Designing a minibinder for a fungal ubiquitin-like domain

A lysine on an exposed strand is the most distinctive residue of this site, offering a binder its backbone for strand pairing, its hydrocarbon stem for packing and its charged tip for a salt bridge. It belongs to a ubiquitin-like domain-containing protein from Agaricomycetes, and the sequence used here may be a single domain of that protein.

The target sequence is: MADESEDVKPKLNLVVNYEGNHITVKVKANMAFKKIFEAAEKRFGKEPGTFKFVHEGQRLNAMDTPAQREMEDGDMIDAVLEQLGGGR

The starting minibinder has 91 residues: SEYELDEALDRIEDKFDAVVIEEEIGGETKYFLGLGTPDSDIIGLSGEKRIGDPYDSEEDIVELIENMSEEDIEELKEEVKEYLEEEAANQ

The two are predicted to dock like this:
């Protein structure tokens, strides 16, 4: 029996954490992270470029997708304030 | 089915880049529908416009999407685009 797909493409629920505050963003797996980052920036009141977004110790690129990073439903993304200048 | 919201989002994915945001506000779980333009990175309009007020459930968002006529969708596309253009101009 062929594994006939449903008509529906499953979405991913990704949790963005900033300082213990969470939002969950439901997206299609091939959506660019940029949309997820923008949702988090709006929720946490930060300008674009303020956050570094990390999943399992790896920085995520805004133009990549959850599918490209092989992310699974319920995975967490950590939002960390970006260091713009070097301290000595 | 158990994928009702996913089906609704698929129905509009050729018109919008859609996200659903779940967050806790005042100890209550609230849901938001955010709509951006498809191909936003190509045309330089990034971001999303949150549609309506916060919703109490995902089912409320399903109903919202299922009740959009084609005319409603076209009007909303223009509203989202206009919102994003105004946001970009104010940055």
């Amino acid at each position: 029996m062929a594994d006939e797909s449903e008509d529906v493409k499953p979405k991913l629920n990704l949790v963005v954490n900033y300082e213990g505050n969470h939002i969950t963003v439901k997206v299609k797996a091939n959506m660019a992270f940029k949309k997820i980052f923008e949702a988090a920036e709006k929720r946490f009141g930060k300008e674009p470029g303020t956050f570094k977004f990390v999943h399992e110790g790896q920085r995520l690129n805004a133009m990549d997708t959850p599918a490209q990073r092989e992310m699974e439903d319920g995975d967490m993304i950590d939002a960390v304030l970006e260091q713009l200048g070097g301290g000595r | 089915s158990e994928y009702e919201l996913d089906e609704a989002l698929d129905r509009i994915e050729d018109k919008f880049d859609a996200v659903v945001i779940e967050e806790e506000i005042g100890g209550e779980t609230k849901y938001f529908l955010g709509l951006g333009t498809p191909d936003s990175d190509i045309i330089g309009l990034s971001g999303e416009k949150r549609i309506g007020d916060p919703y109490d459930s995902e089912e409320d968002i399903v109903e919202l999407i299922e009740n959009m006529s084609e005319e409603d969708i076209e009007e909303l596309k223009e509203e989202v685009k206009e919102y994003l253009e105004e946001e970009a101009a104010n940055q």

Nothing here has been measured, and all structures and binding outcomes are a model's predictions.

The lysine is target K26. In the starting complex, L5 and D6 of the binder's first helix meet its side chain, while binder D6, L9 and D10 gather around target K11 in a neighbouring loop. The binder's first strand pairs through V20 and E22 with the backbone of target K26 and T24. Further on, a binder loop faces the target helix that carries K35, E38, A39, K42 and R43. Each round makes two swaps in the incumbent, the best binder so far.

Round 1 tries L9→P/E24→R, which underperforms the start in silico by a wide margin. Binder L9 rests against target K11 from the first helix, whereas binder E24, on the first strand, only grazes target R43. The variant cannot be placed reliably on the target. Proline lacks the amide hydrogen that a helix needs, and the new arginine may repel target R43, so either swap could be responsible.

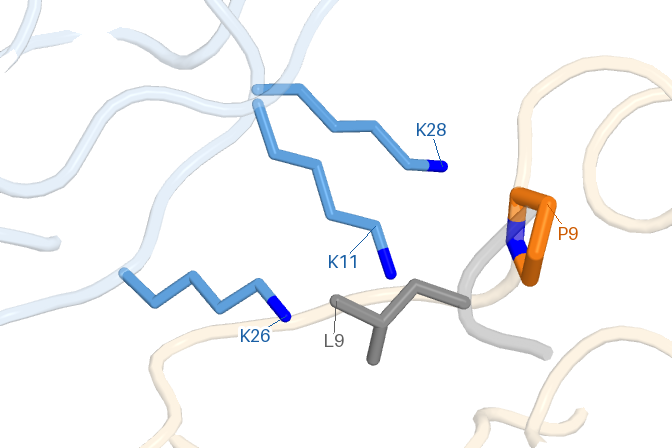
L9→P is shown near target K11, K26 and K28, with the old side chain in gray, the new one in orange and target residues in blue. Here and below, any dashes link polar atoms that lie close in one sampled model; the discussion ignores those that don't recur across predictions.

In round 2, E13→W/T37→Q performs about as well as the start in silico. Binder E13, in the first helix, lies at the fringe of target K9 and K28, and the larger tryptophan lies against target K11, V27 and K28. Binder loop position 37 goes from brushing target K35 to making a backbone hydrogen bond with it. The binder also shifts, however, giving up contacts with target V8, K9 and R43. Gains and losses appear to cancel, and the start remains the incumbent.

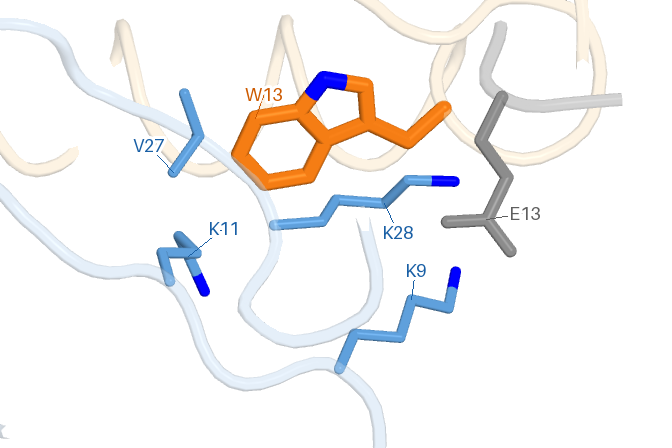
E13→W is shown with target K9, K11, V27 and K28.

Round 3 brings L9→F/D17→V and badly underperforms in silico. No dependable complex emerges. Phenylalanine may be too bulky where the leucine meets target K11, and valine in the first strand removes a negative charge from beside target K35. Both replacements of binder L9 accompany large losses, which suggests that leucine fits there, although neither is tested alone.

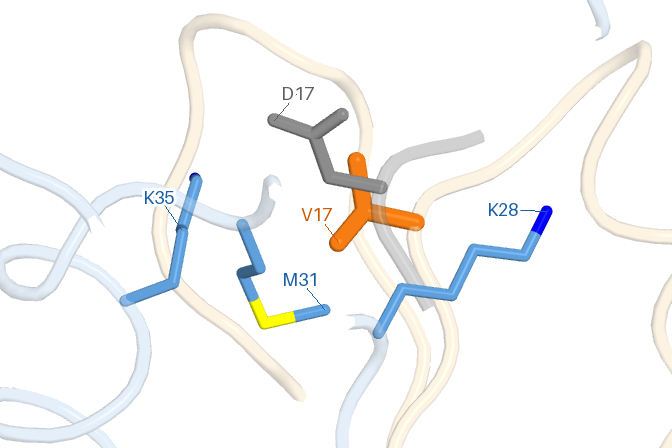
D17→V is shown with target K28, M31 and K35.

With A18→M/E48→F, round 4 outperforms the incumbent in silico. Binder loop residue E48 forms a salt bridge with target K42 but sits close to the like charge of target E38. Phenylalanine retains a backbone hydrogen bond to target K42 and settles against target M31, K35 and A39. Trading a mixed electrostatic contact for nonpolar packing is a plausible source of the gain, since binder strand position 18 scarcely reaches the target with either side chain. Both swaps are carried forward.

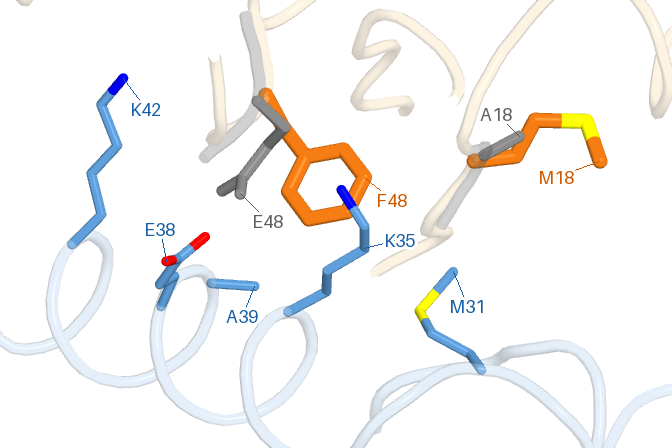
E48→F and A18→M are shown with target M31, K35, E38, A39 and K42.

Round 5, D39→N/F48→E, underperforms the new incumbent heavily in silico. The binder loses the charge that lets loop residue D39 pair with target K35, along with the ring that covers target M31, K35 and A39, and its position becomes uncertain. Both swaps disturb the surroundings of the same lysine, and their effects cannot be separated.

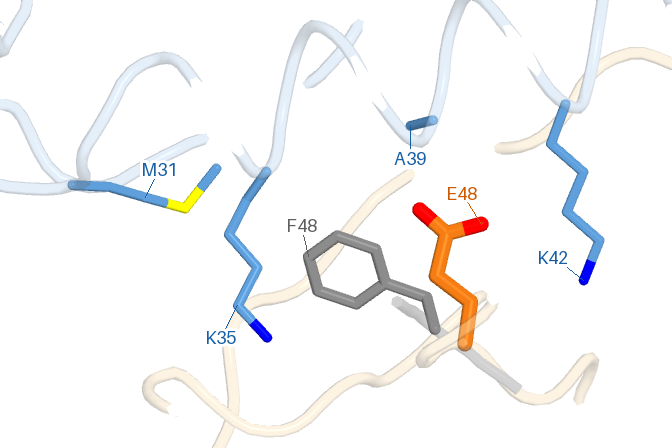
F48→E is shown with target M31, K35, A39 and K42.

The swaps of round 6 are L5→Y/V20→D, and the variant greatly underperforms in silico. In the incumbent, binder L5 and V20 both press against target K26, and V20 also pairs with its backbone. The variant yields no trustworthy arrangement. An aspartate beside a lysine may look attractive, but aspartate forms strands poorly and could weaken the pairing, while tyrosine could crowd the helix contact.

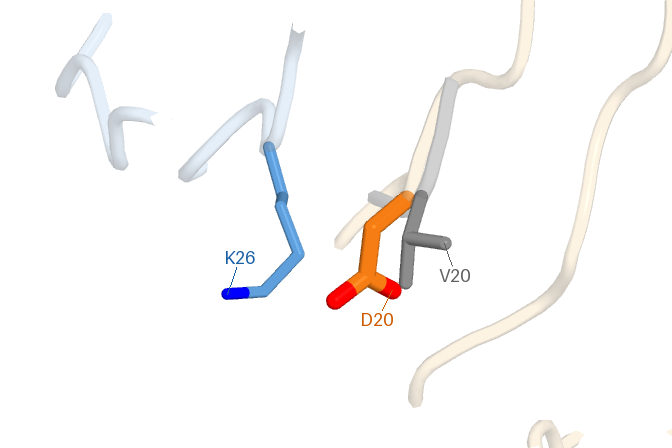
V20→D is shown beside target K26, with the variant laid onto the earlier design's pose.

Round 7 combines E22→K/F48→E and underperforms sharply in silico. Binder position 22 keeps its backbone hydrogen bond to target T24, which needs no particular side chain. The glutamate at binder position 48, in contrast, finds no lasting contact to replace the ring's packing. Together with rounds 4 and 5, this points to a preference for phenylalanine over glutamate, though a second swap is present each time.

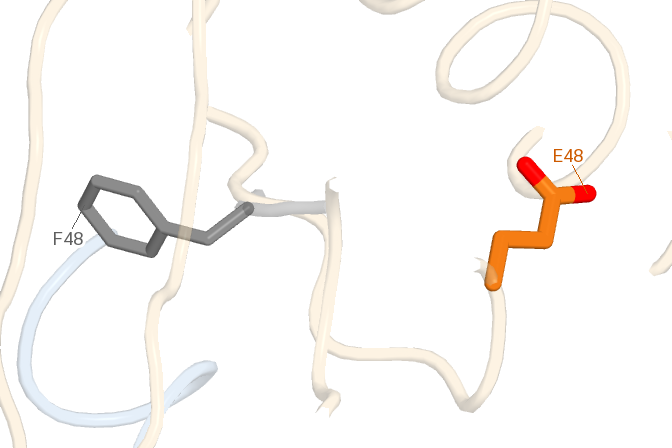
F48→E is shown with the old binder laid onto the new pose and no target residue near enough to draw.

In round 8, D6→H/E23→A also underperforms by a large margin in silico. Binder D6 hydrogen bonds to the backbone of target K11 and forms a salt bridge with target K26. On the first strand, binder E23 lies against target I23 and pairs with target R43. Without these acids the model finds no convincing placement, probably because charge pairing is removed from separate parts of a basic site.

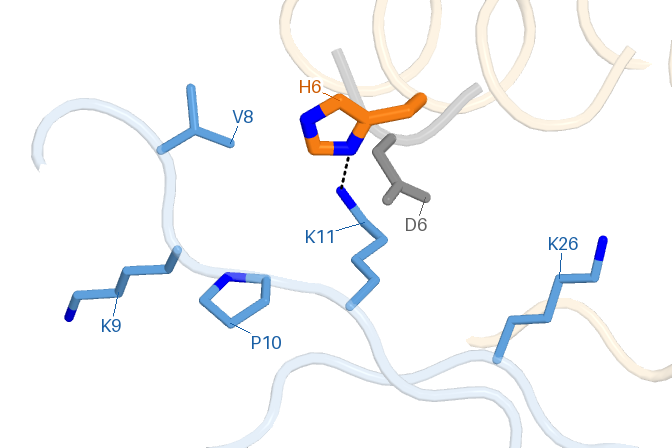
D6→H is shown with target V8, K9, P10, K11 and K26.

Round 9 introduces G47→K/I51→K, which strongly underperforms in silico. Binder G47 only skims target E38, I51 has no stable partner on the target, and neither lysine finds one. Nearby, binder F48 loses target M31, and the first strand's packing rearranges. The direct contacts explain little. The loop may need glycine's flexibility, or added positive charge may be unwelcome near the target's lysines.

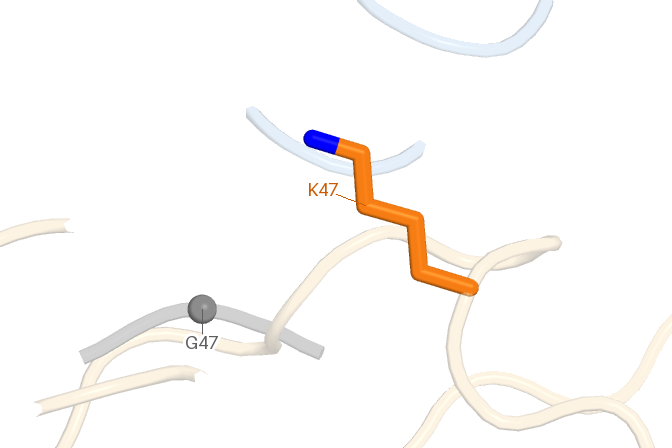
G47→K is shown with the old binder laid onto the new pose and no target residue within drawing range.

E7→K/G34→Y, in round 10, outperforms the incumbent in silico. Neither old residue holds a steady contact in that design. The lysine, on the first helix, now leans on target V8, and the tyrosine reaches from the second strand to target K42. Binder V19 also gains packing against target M31 and A39, and binder I21 against target V25. An aromatic ring can cover a lysine's stem where glycine leaves a gap, but either swap may contribute. Both are kept.

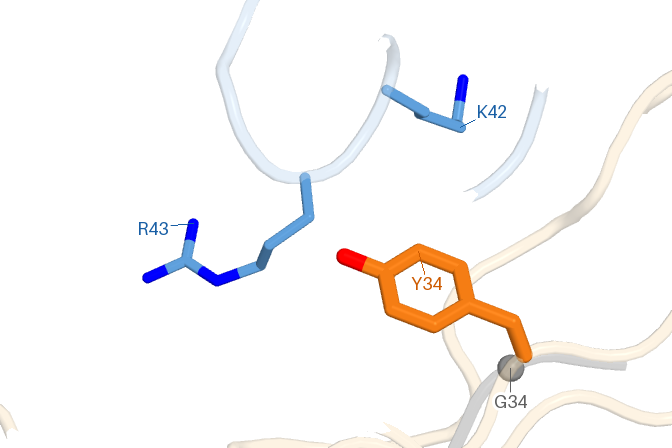
G34→Y is shown with target K42 and R43.

Round 11 makes M18→V/R50→P, and this variant in turn outperforms the incumbent in silico. Binder position 18 stays at the edge of target K26, V27 and M31, though β-branched valine may steady the strand. In the binder loop, R50 has no persistent contact, whereas proline fits against target K42 and removes a positive charge from its vicinity. Binder Y34 now also reaches target A39, and binder L9 reaches target K26. The credit belongs to the pair, and both swaps pass into the incumbent.

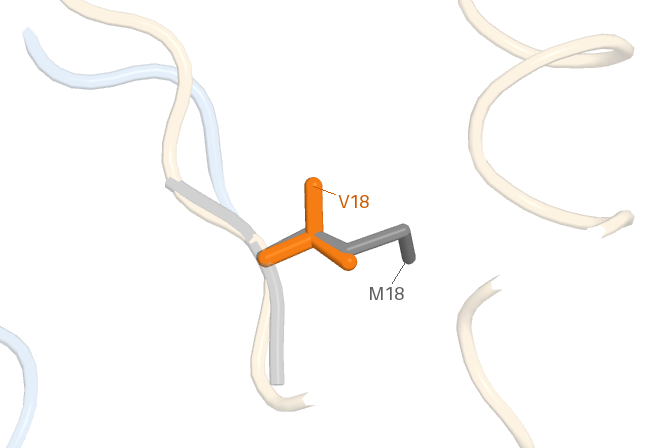
M18→V is shown with no target residue close enough to draw.

Round 12 tests E2→G/K7→F and comes out level in silico. Glycine gives up binder E2's hydrogen bond to target N13 and its salt bridge with target K26, but also ends a close approach to the like charge of target D73, which may compensate. Phenylalanine touches target V8 as the lysine does, suggesting that this contact needs no charge. Neither swap is retained.

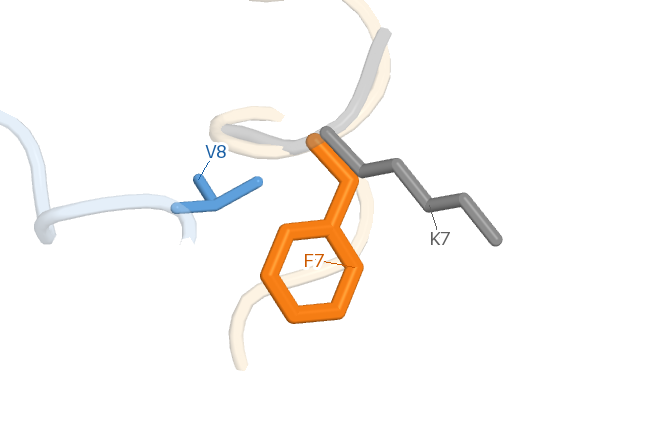
K7→F is shown with target V8.

In round 13, Y3→R/E22→Q roughly matches the incumbent in silico. Arginine, near the start of the binder's first helix, makes only glancing contact with target V8, where tyrosine packs. Glutamine preserves the backbone hydrogen bond to target T24. Neither the ring nor the negative charge seems essential, and the incumbent stands.

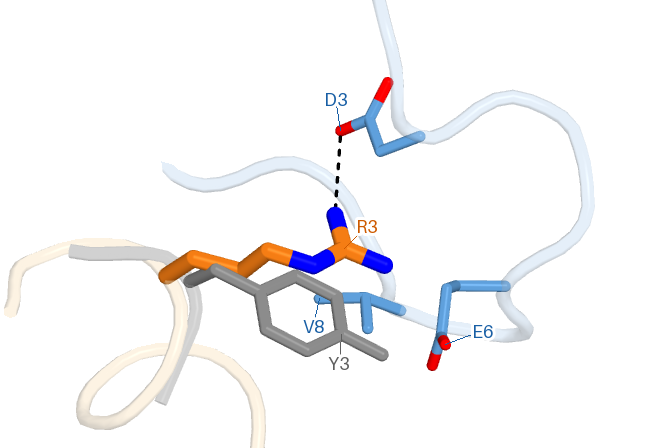
Y3→R is shown with target D3, E6 and V8.

Round 14, Y83→Q/E87→W, underperforms severely in silico. Both positions lie on the binder's third helix and face target K42. Y83 supplies packing and a hydrogen bond, and E87 supplies a salt bridge. Glutamine hardly reaches the lysine, tryptophan makes no sustained contact, and binder Y34 loses target A39 and R43. The likely lesson is that this lysine is best held by its stem and its charge together.

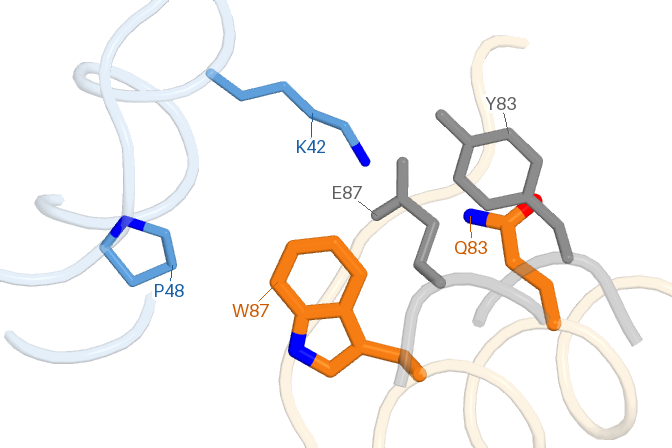
Y83→Q and E87→W are shown with target K42 and P48.

With Y3→I/S46→N, round 15 shows no appreciable change in silico. Isoleucine loses the tyrosine's contact with target V8, and binder loop position 46 remains marginal to target K34 and E38. As in round 13, packing from binder position 3 appears dispensable. The swaps are set aside.

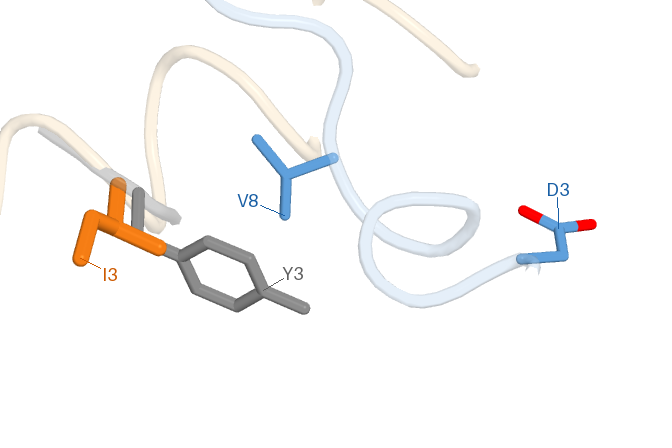
Y3→I is shown with target D3 and V8.

Round 16 applies I21→E/E22→G, which underperforms the incumbent by a long way in silico. Binder I21 nestles among target I23, V25 and R43. Glutamate gains a salt bridge with that arginine but loses the valine, and binder Y34 comes away from target A39, K42 and R43. Glycine keeps the backbone bond to target T24, yet may loosen the strand. The new salt bridge apparently cannot repay the cost of a charge in a nonpolar patch, a more flexible strand, or both.

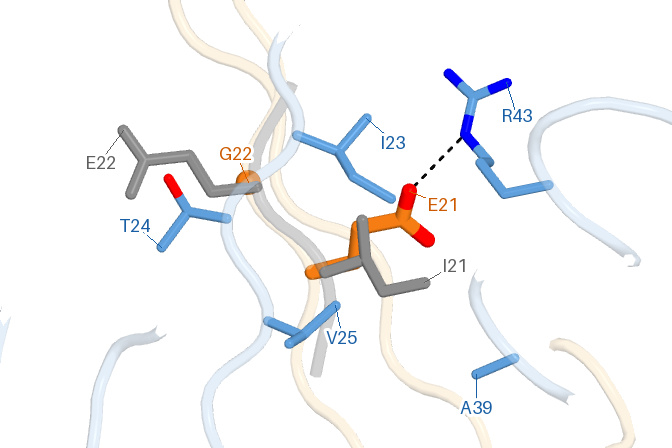
I21→E and E22→G are shown with target I23, T24, V25, A39 and R43.

In round 17, G44→P/N67→S performs on a par with the incumbent in silico. These binder positions, in a loop and in the second helix, have no steady contact with the target before or after the swaps, which fits the neutral result. The incumbent is unchanged.

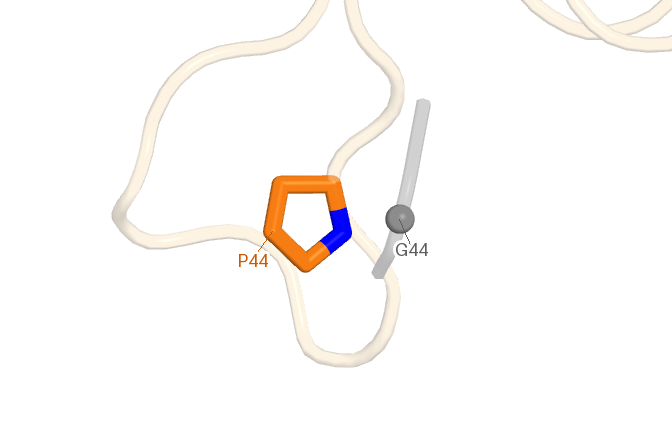
G44→P is shown with the old binder laid onto the new pose and no target residue near enough to include.

The best design overall is that of round 11, which far outperforms the start in silico and has a confidently predicted interface. It differs from the start by E7→K/A18→V/G34→Y/E48→F/R50→P.

Its sequence is: SEYELDKALDRIEDKFDVVVIEEEIGGETKYFLYLGTPDSDIIGLSGFKPIGDPYDSEEDIVELIENMSEEDIEELKEEVKEYLEEEAANQ

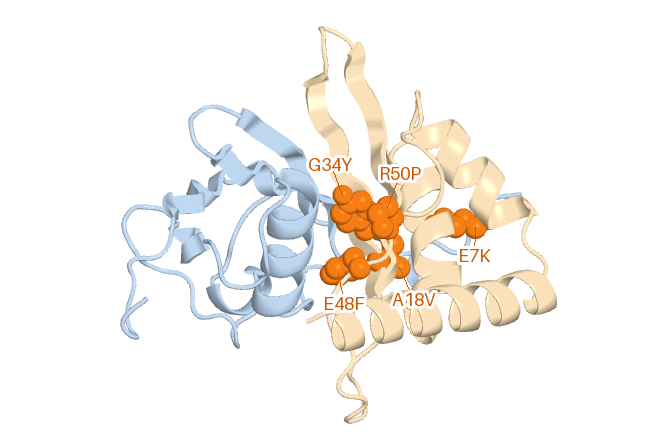
The whole final complex is shown with the target in pale blue, the binder in pale orange and the side chains that differ from the start as orange spheres.

The predictions favor a binder that pairs a strand with the backbone of target T24 and K26. Strand-forming, nonpolar residues suit binder positions 19 to 21, with V19 and I21 covering target I23, V25, V27 and M31. Around this core, the favored design sets acids against the target's bases: binder D6 at target K26, D10 and E13 at target K11, D17 and D39 at target K35, and E23 at target R43. Leucines at binder positions 5 and 9 pack along the lysine stems.

On the target helix, the predictions favor aromatic rings at binder positions 34 and 48, with binder Y34, P50, Y83 and E87 enclosing target K42. Binder positions 2, 3, 44, 46 and 67 tolerate the swaps tried. Because every swap comes with a partner, the warnings are inferences, but they argue against proline or a bulky ring at binder position 9, acids at 20, 21 or 48, lysines at 47 and 51, and stripping away the side chains that hold the target's lysines and R43.